Substitutions in a minibinder against a fungal lipocalin-like protein

The site on the lipocalin-like domain-containing protein of Petromyces alliaceus poses a problem of mixed chemistry. Aromatic and aliphatic side chains lie close to acidic and basic ones, so a binder must cover nonpolar surface without taking polar groups out of water and leaving them unpaired. None of the binders discussed here has been made or assayed, and all structures and binding effects are computed.

The target sequence is: MPPVQSQLVGTWKLIEFKATRENDPSKIPIYPMGHGVQGMLQYSHDGYVSVHLMRSSADAAYITQDSPYQKYVAYAGRYEVDWNDKIILLRHYLTFCSYPDWAGSLQIRQAEFHGNYLTLQTVNPLQGEVQEQEIKGILRWCRARIEQDAGEEES

The starting binder is: SRALRVLLRYRREAEREFRLFNRSRDPRERRRIRRRIARIERRADRYIERNEVEPDTPEQIETLATIYLIAFLSSGLSAMDLI

The predicted pose of the binder on its target:
Amino acid sequence: MPPVQSQLVGTWKLIEFKATRENDPSKIPIYPMGHGVQGMLQYSHDGYVSVHLMRSSADAAYITQDSPYQKYVAYAGRYEVDWNDKIILLRHYLTFCSYPDWAGSLQIRQAEFHGNYLTLQTVNPLQGEVQEQEIKGILRWCRARIEQDAGEEES
Amino acid sequence: SRALRVLLRYRREAEREFRLFNRSRDPRERRRIRRRIARIERRADRYIERNEVEPDTPEQIETLATIYLIAFLSSGLSAMDLI
């Protein structure tokens, strides 16, 4: 059986970035970088992760004109995989960040594989300063393909 | 529709407050604005609940999603917390 790391290695394209309210999952999600956000996630064989998310320019015309930190988010660093029969945890040690105050921090994500798809989500819910609701971040990724563009299957 | 008009009003209020929030450097003023944004979000949610609105048209969904995004961005959380 190949190790979990071998399943991670490669390039992933972002399908969706959303945040859900844990105490009311029936409410529509929050899209922190808009519905049209694009992204690329890479895991290397030698233990590095890099991720880039870019807000669509069409979305930037709506509400983000005065909010510059929502246009582009990126980080890179080392990664470690921890797993058992029930759960896969990814530890991302951030060395380079588009938000420099985050450099040196650790991001922990729960991973789930479903064929060519990878879901990364926050482990513990987050709360804002004045919000009563707990927030869970969810990113869905698809393994990058060169000759089989997923756009041909849309209808 | 009537529901869309109400939600658009809340969106415009939230957008106005968010502009003030982003321009402010005073922590006390930012906290006050943040609380007003949270109140706008709660009013939108109460309107939906009390009037049994199902936000299933693209315009209603986009309008409500924008209100929720403004509340999230003003709350002290960011996209970096989630990525």
């Amino acid at each position: 059986m190949p190790p979990v790391q071998s399943q991670l290695v490669g390039t992933w394209k972002l399908i969706e970035f959303k945040a859900t309210r844990e105490n009311d999952p029936s409410k529509i999600p929050i899209y922190p970088m808009g519905h049209g956000v694009q992204g690329m996630l890479q895991y290397s064989h030698d233990g590095y992760v890099s991720v880039h998310l870019m807000r669509s320019s069409a979305d930037a015309a709506y509400i983000t004109q005065d909010s510059p930190y929502q246009k582009y988010v990126a980080y890179a660093g080392r990664y470690e995989v921890d797993w058992n029969d029930k759960i896969i945890l990814l530890r991302h040690y951030l060395t380079f960040c588009s938000y420099p105050d985050w450099a040196g921090s650790l991001q922990i994500r729960q991973a789930e594989f479903h064929g060519n798809y990878l879901t990364l989500q926050t482990v513990n819910p987050l709360q804002g300063e004045v919000q009563e609701q707990e927030i869970k971040g969810i990113l869905r990724w698809c393994r990058a393909r060169i000759e089989q563009d997923a756009g041909e299957e849309e209808s | 529709s009537r529901a869309l008009r109400v939600l658009l009003r809340y969106r415009r209020e939230a957008e106005r407050e968010f502009r003030l929030f982003n321009r402010s450097r005073d922590p006390r003023e930012r906290r006050r604005i943040r609380r007003r944004i949270a109140r706008i979000e709660r009013r939108a949610d109460r309107y939906i609940e009390r009037n049994e609105v199902e936000p299933d048209t693209p315009e209603q969904i986009e309008t409500l999603a924008t209100i929720y995004l403004i509340a999230f961005l003003s709350s002290g959380l960011s996209a970096m917390d989630l990525i």

This 83-residue binder has three helices and a C-terminal tail. Its third helix lies along target I28, I30 and P32, and its tail reaches the strands bearing target F17, V73 and Y75. Each round alters the working design, the best-ranked sequence at that point, and is judged against it. Substitutions always refer to the binder.

Round 1 combines E15→P, Y68→F, M80→S and L82→H, and ranks far worse. No reliable complex emerges, so only the old contacts can be read. Binder M80 lay against target V73, Y99 and W102, and binder L82 against target F17 and G137. Polar replacements plausibly suit these surfaces poorly, and proline may disturb the first helix, but the effects cannot be separated.

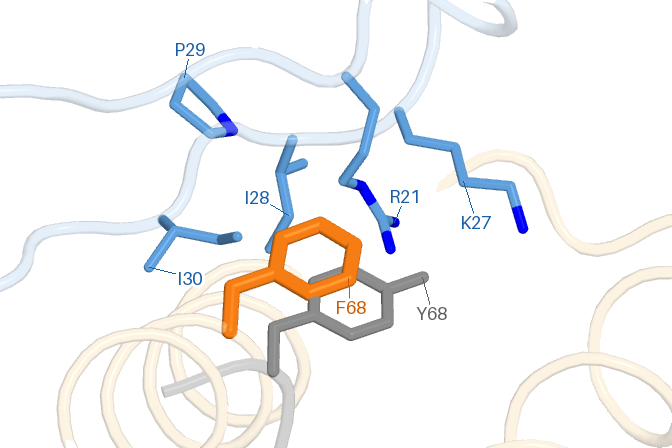
Y68→F overlaid on the earlier pose near target R21, I28 and I30, with the old side chain gray, the new one orange and target residues blue. Here and below, any dashes link polar atoms that lie close in one sampled model; a bond that most other predictions lack is treated as absent in the text.

Round 2 makes F18→Y, E62→D, L69→N and F72→L. The predicted effect is negative. Binder D62 gains a salt bridge to target R55 but sits near the like charge of target D59, while binder N69 hydrogen-bonds to the backbone of target P32. In the third helix, binder L72 keeps target I135 but loses I30. The new polar contacts may not repay that loss of nonpolar cover.

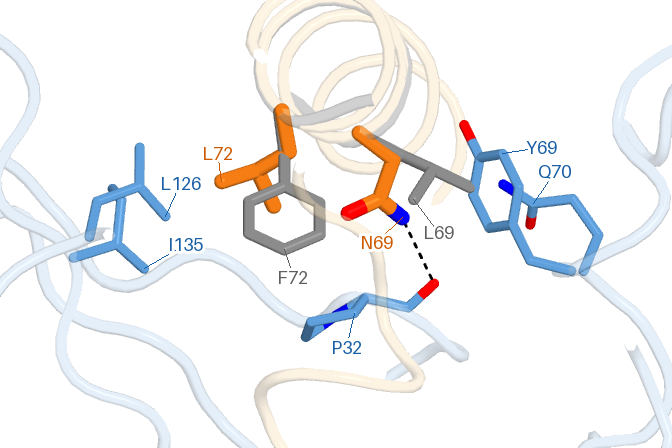
L69→N and F72→L near target P32, Y69 and I135, with the old binder overlaid on the new pose.

Round 3 tries L64→K alone, which is predicted to be harmless but no improvement, and is not kept. Both side chains rest against target I28, suggesting that the hydrocarbon stem of lysine can stand in for leucine at this third-helix position.

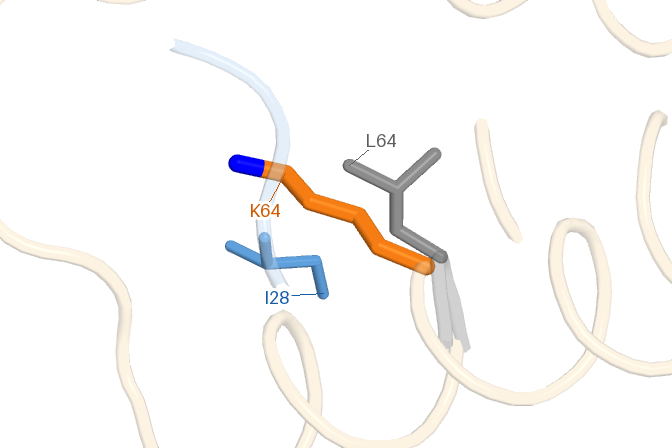
L64→K beside target I28.

Round 4 brings together E41→S, Y68→F and M80→I. The variant ranks better and becomes the working design. Binder S41, in the second helix, gives up a salt bridge to target R21. Binder F68 loses the tyrosine's hydrogen bond to that arginine, but still lies against it and target I28, and adds target I30. Binder I80 adds target C97 to the methionine's contacts. Broader nonpolar contact may outweigh the lost polar bonds, though the round credits no single substitution.

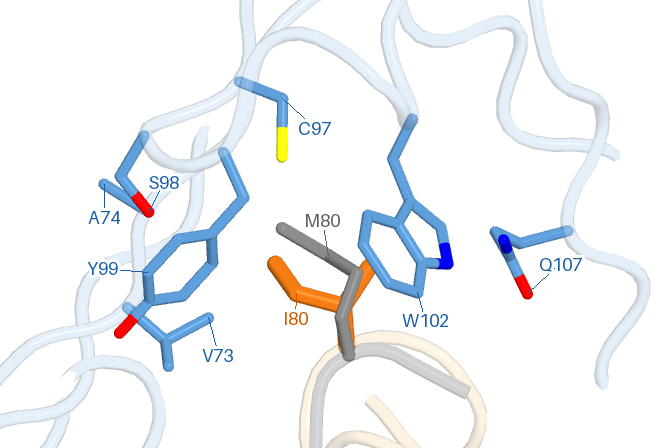
M80→I among target V73, C97, Y99 and W102.

Round 5 tests L77→D, and the result is expected to be a much weaker binder. In the tail, leucine covered target L126, Q127 and G128, whereas aspartate only grazes target W102. The backbone hydrogen bond between binder S75 and target E129 also disappears. A short, charged side chain apparently cannot hold the tail against this loop.

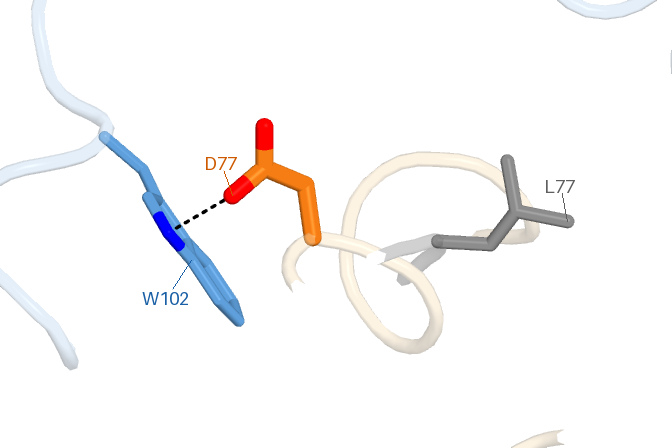
L77→D near target W102, with the old binder overlaid on the new pose.

Round 6 introduces N22→V, D45→W, G76→D and I83→V, and ranks far worse. The binder adopts a different pose. Binder D76 pairs with target R109, but binder W45 cannot keep the aspartate's salt bridge to target R21. The terminal I83 had nestled among target F17, V51, L53, V73, Y75 and L139, while valine makes no lasting contact. That loss could be a cause or a consequence of the move.

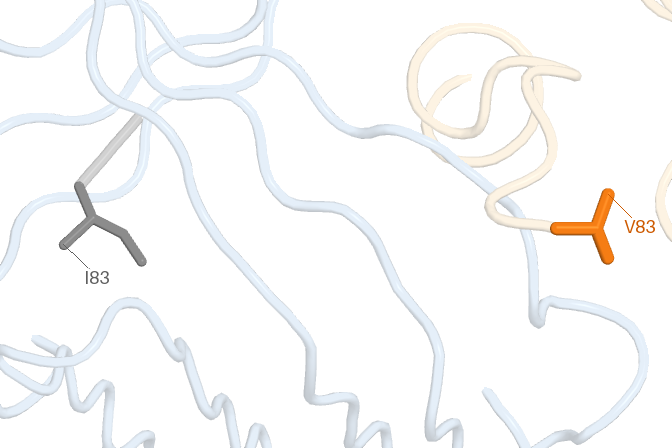
I83→V, with the old binder overlaid on the new pose and no target residue near enough to draw.

Round 7 makes L73→F, L77→T and A79→E, a set predicted to be very harmful. The pose changes here too. Binder F73 finds target V73 and W102, but binder T77 leaves the target's L126 loop, and binder E79 loses the alanine's contacts with target F17 and M33. The tail has probably become too polar for these surfaces.

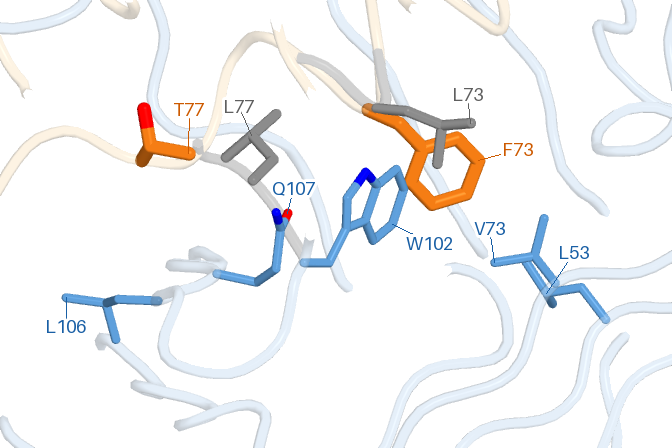
L73→F and L77→T near target V73, W102 and L106, with the old binder overlaid on the new pose.

Round 8 combines R31→H, S75→R and L82→W, and ranks worse. Binder position 31 has no consistent partner before or after. Binder R75 forms a salt bridge with target E132 but forfeits the backbone hydrogen bond to target E129. Binder W82 keeps the leucine's contacts and adds target K136, while binder L77 loses target G128 and binder I80 loses target Y99. The bulkier residues may shift the tail.

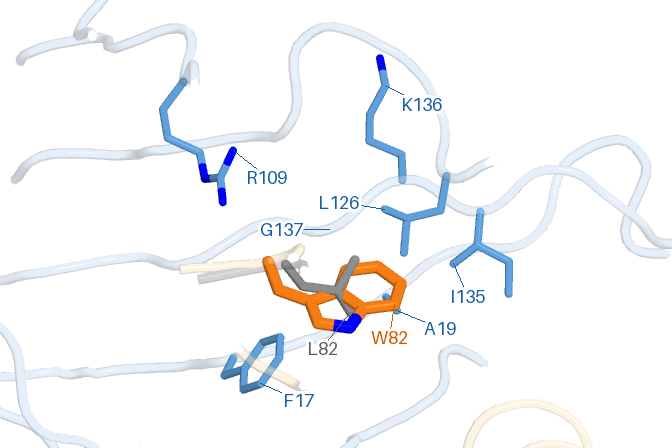
L82→W among target F17, R109, I135 and G137.

Round 9 changes only S75→Y, and the predicted effect is strongly negative. Tyrosine, at the end of the third helix, lies against target E129 and V130, but the backbone hydrogen bond to E129 is gone. Binder F72 also loses target I30, and binder A79 loses target F17. Together with the arginine variant, this suggests that a large side chain here prevents close approach to the loop.

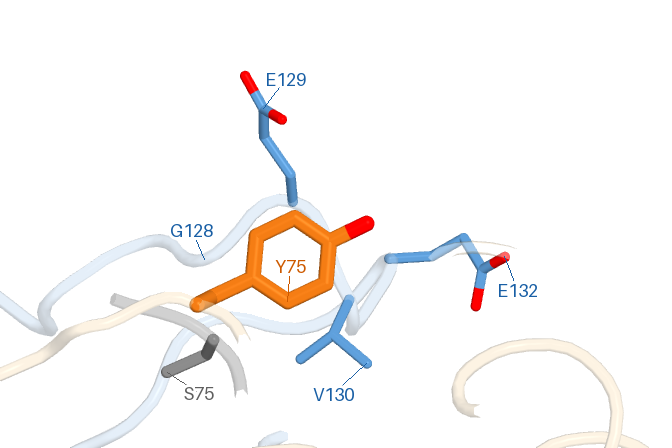
S75→Y beside target G128, E129, V130 and E132.

Round 10 makes R19→S, I48→V and I61→R, which leave the ranking essentially unchanged and are not adopted. Binder S19 gains a hydrogen bond to target D66, the shorter binder V48 keeps target S26 but loses P25, and binder R61 touches target I28 as isoleucine did. These positions may be tolerant, or their gains and losses may cancel.

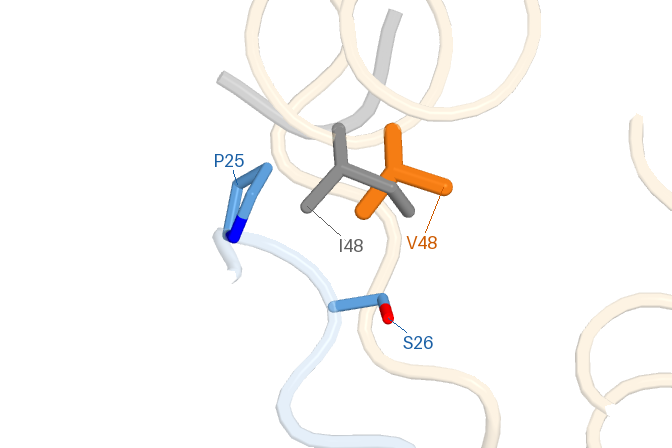
I48→V beside target P25 and S26.

Round 11 tries R34→L, L64→I and F72→R. The variant ranks far worse, and its placement on the target is uncertain. Binder R34 had formed a salt bridge with target E129, which leucine cannot do. Binder F72 had covered target I30, P32 and I135, a nonpolar patch unlikely to welcome arginine.

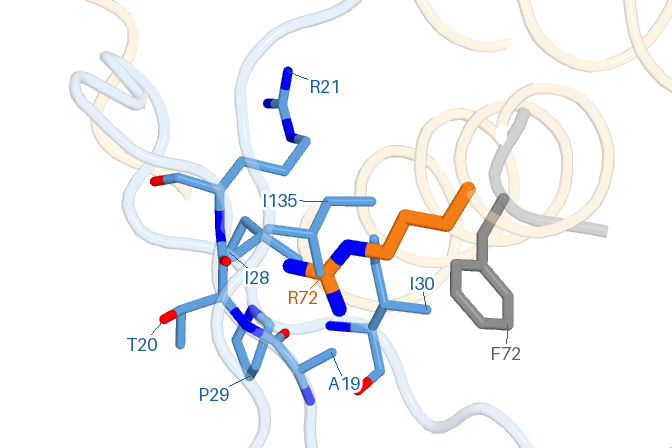
F72→R overlaid on the earlier pose near target R21, I30 and I135.

Round 12 introduces F18→Y, R34→W and F72→D, and is expected to give a much weaker binder. Again there is no dependable model of the complex. The same salt bridge is removed, and the charge at binder position 72 is now negative. Charge of either sign may be unsuitable there, although both rounds also alter binder R34.

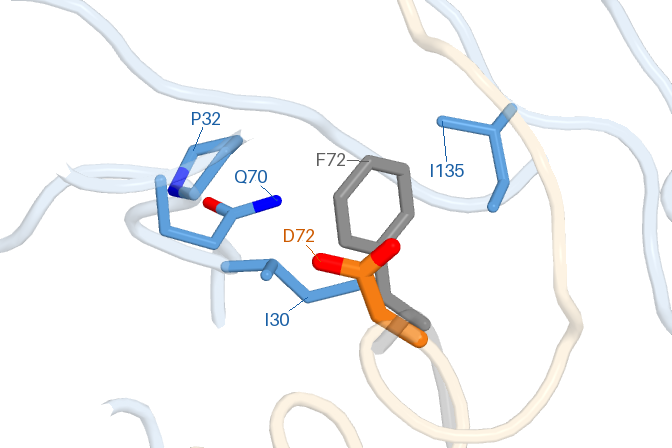
F72→D overlaid on the earlier pose near target I30, P32 and I135.

Round 13 makes the reversion I80→M, which is predicted to be helpful and enters the working design. Methionine keeps target V73 and W102, and trades C97 and Y99 for Y75. Its flexible, unbranched chain may fit among these residues more easily than isoleucine. The gain in round 4 therefore probably came from the other substitutions.

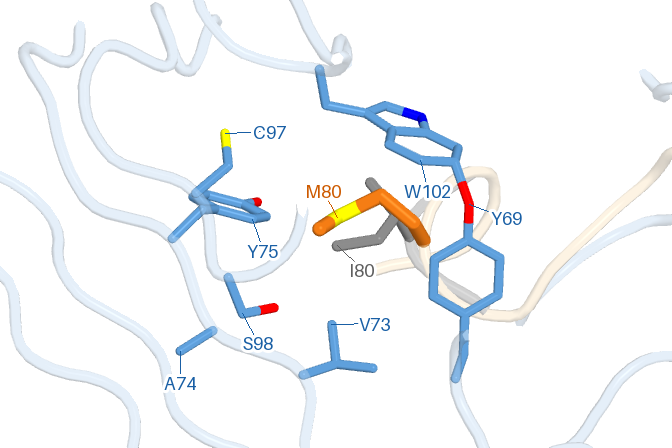
I80→M among target V73, Y75, C97 and W102.

Round 14 combines E15→N, D45→F and I70→F, and ranks far worse. Binder F45 lies against target D24 and P25, removing a like-charge repulsion with the former but sacrificing the salt bridge to target R21. Nearby, binder I48 loses target P25 and S26. Binder F70 only brushes target Y62, where isoleucine had rested on target I63. The larger rings may seat the helices less well.

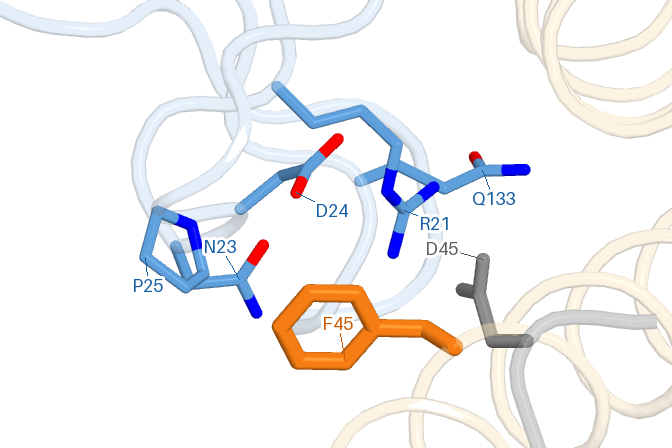
D45→F near target R21, D24 and P25.

Round 15 makes E15→S, F18→Y, R19→K and L82→Q. The predicted effect is strongly negative, and no trustworthy pose is obtained. Binder F18 had touched target I63, and binder L82 had covered target F17, I135 and G137. A polar amide on that nonpolar surface is a plausible cost, but an unproven one.

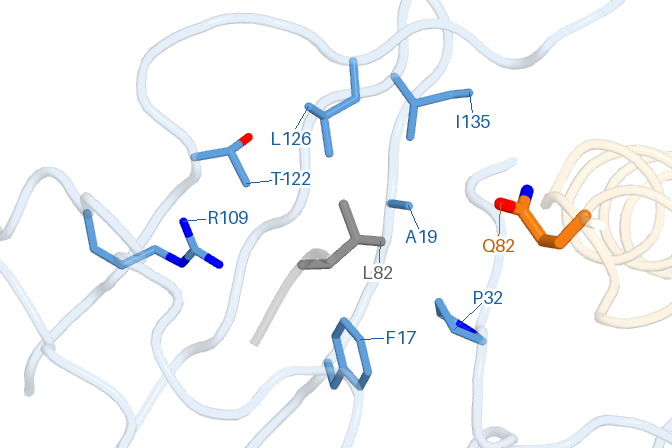
L82→Q overlaid on the earlier pose near target F17, L126 and I135.

Round 16 brings together S41→E, L73→E, A79→V and D81→E. This variant is expected to be a stronger binder, and becomes the working design. Binder E41 restores the salt bridge to target R21, and binder E73 lies against target T64 and Q70, polar neighbours that leucine had hardly engaged. Binder V79 exchanges target F17 and M33 for Y69. The longer binder E81 reaches target W102 while keeping its backbone hydrogen bond to target R109. Any of these could contribute.

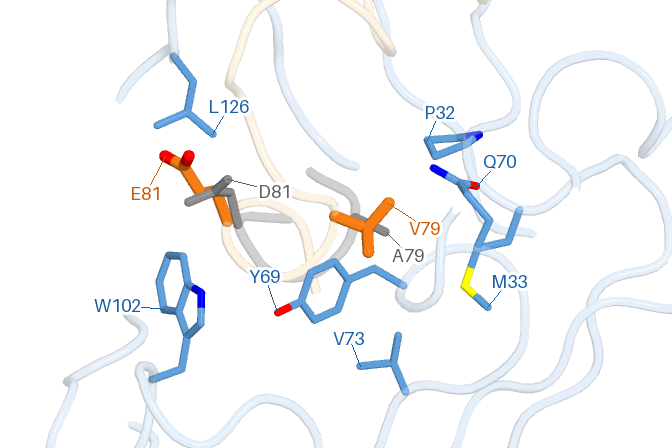
D81→E and A79→V near target M33, Y69 and W102.

Round 17 tests T66→Y, E81→D and I83→V, a set predicted to be very harmful. Binder Y66 adds hydrogen bonds to target T64 and Y69, and binder D81 keeps the glutamate's contacts. Binder V83, however, loses target V73 and L139 and the backbone hydrogen bond to target Y75, suggesting that valine underfills this pocket. The salt bridge from binder R42 to target E132 is also lost.

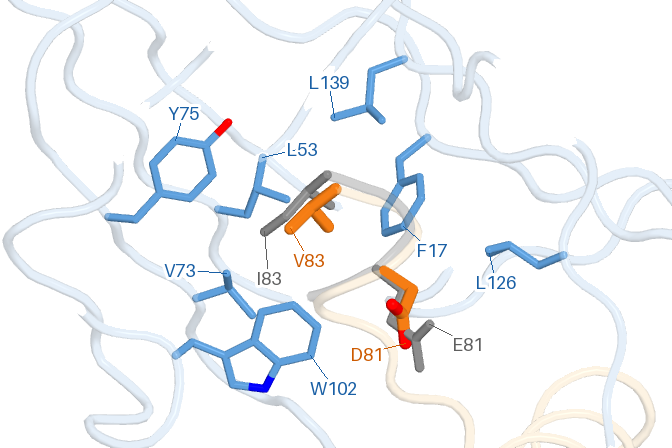
I83→V and E81→D near target F17, L53, Y75, W102 and L139.

Round 18 introduces D45→S, E73→F, V79→I and M80→P, and ranks worse. Binder S45 reduces the salt bridge with target R21 to a hydrogen bond, and binder P80 loses target Y75 while gaining V73 and Y99. Binder F73 picks up target P32, and binder I79 spreads across target F17, P32, M33, Q70 and V73. With so much contact gained, the interface does not clearly explain the result.

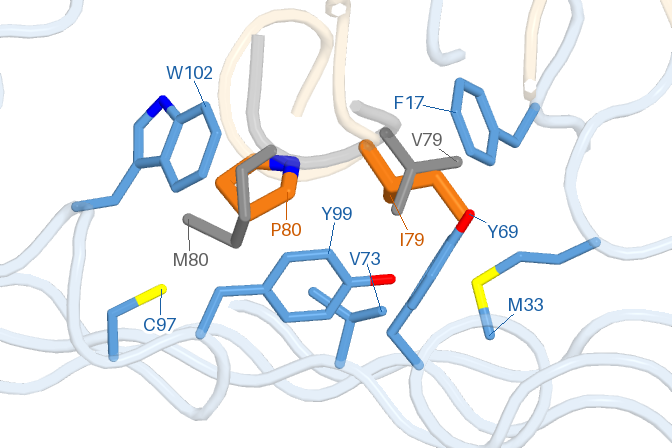
M80→P and V79→I among target F17, M33, V73 and W102.

Round 19 makes F18→M, L77→F and L82→D. The variant ranks far worse and cannot be placed on the target with confidence. Aspartate would bring a charge to target F17 and G137, and phenylalanine may be too bulky for the leucine's place beside the target's L126 loop. Neither explanation is tested alone.

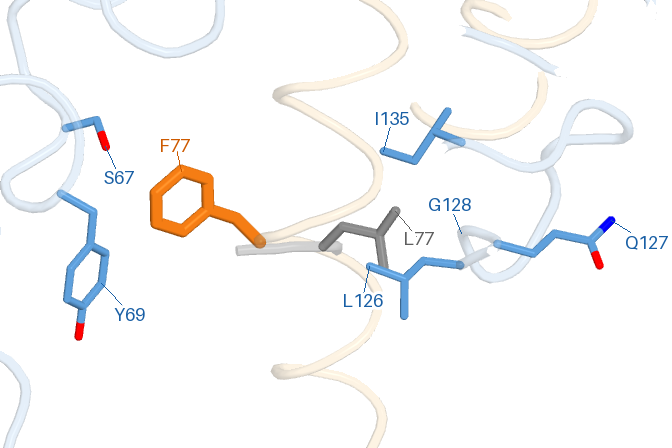
L77→F overlaid on the earlier pose near target L126, Q127 and G128.

The best design overall comes from round 16. It ranks far better than the start, has a confidently predicted interface, and carries the net substitutions Y68→F, L73→E, A79→V and D81→E.

Its sequence is: SRALRVLLRYRREAEREFRLFNRSRDPRERRRIRRRIARIERRADRYIERNEVEPDTPEQIETLATIFLIAFESSGLSVMELI

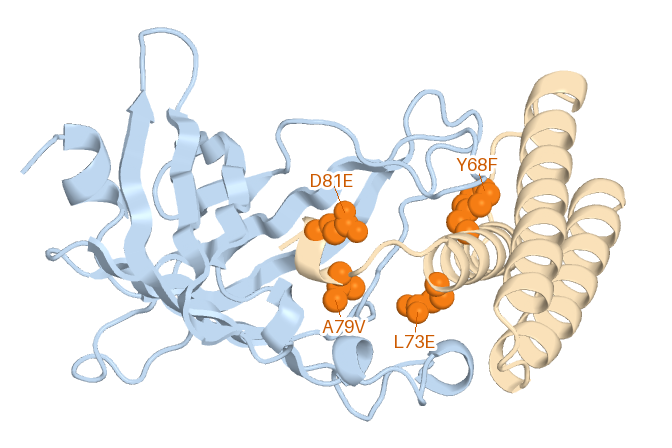
The final complex, with the target pale blue, the binder pale orange and side chains that differ from the start as orange spheres.

The predictions favor a binder whose tail presents nonpolar side chains of well-matched size. Binder L77 covers the target loop from L126 to G128, M80 meets target Y75, C97 and W102, L82 covers target F17, and I83 fills the pocket lined by target L53, V73, Y75 and L139. In the third helix, binder F68 and F72 lay aromatic rings along target I28, I30 and P32, and position 75 is best left small. Around this core, the favored design pairs binder E41 and D45 with target R21, and binder R34 and R42 with target E129 and E132. Its glutamates at 73 and 81 and valine at 79 are supported only as part of a group.

The clearest things to avoid, from single substitutions, are aspartate at binder position 77 and tyrosine at 75, with methionine preferred to isoleucine at 80. Combined substitutions argue less directly against charge at 72, polar residues at 82, shortening at 83, and aromatic replacements at 34 or 45. In these models, extra hydrogen bonds and salt bridges seldom compensate for disturbing the nonpolar core.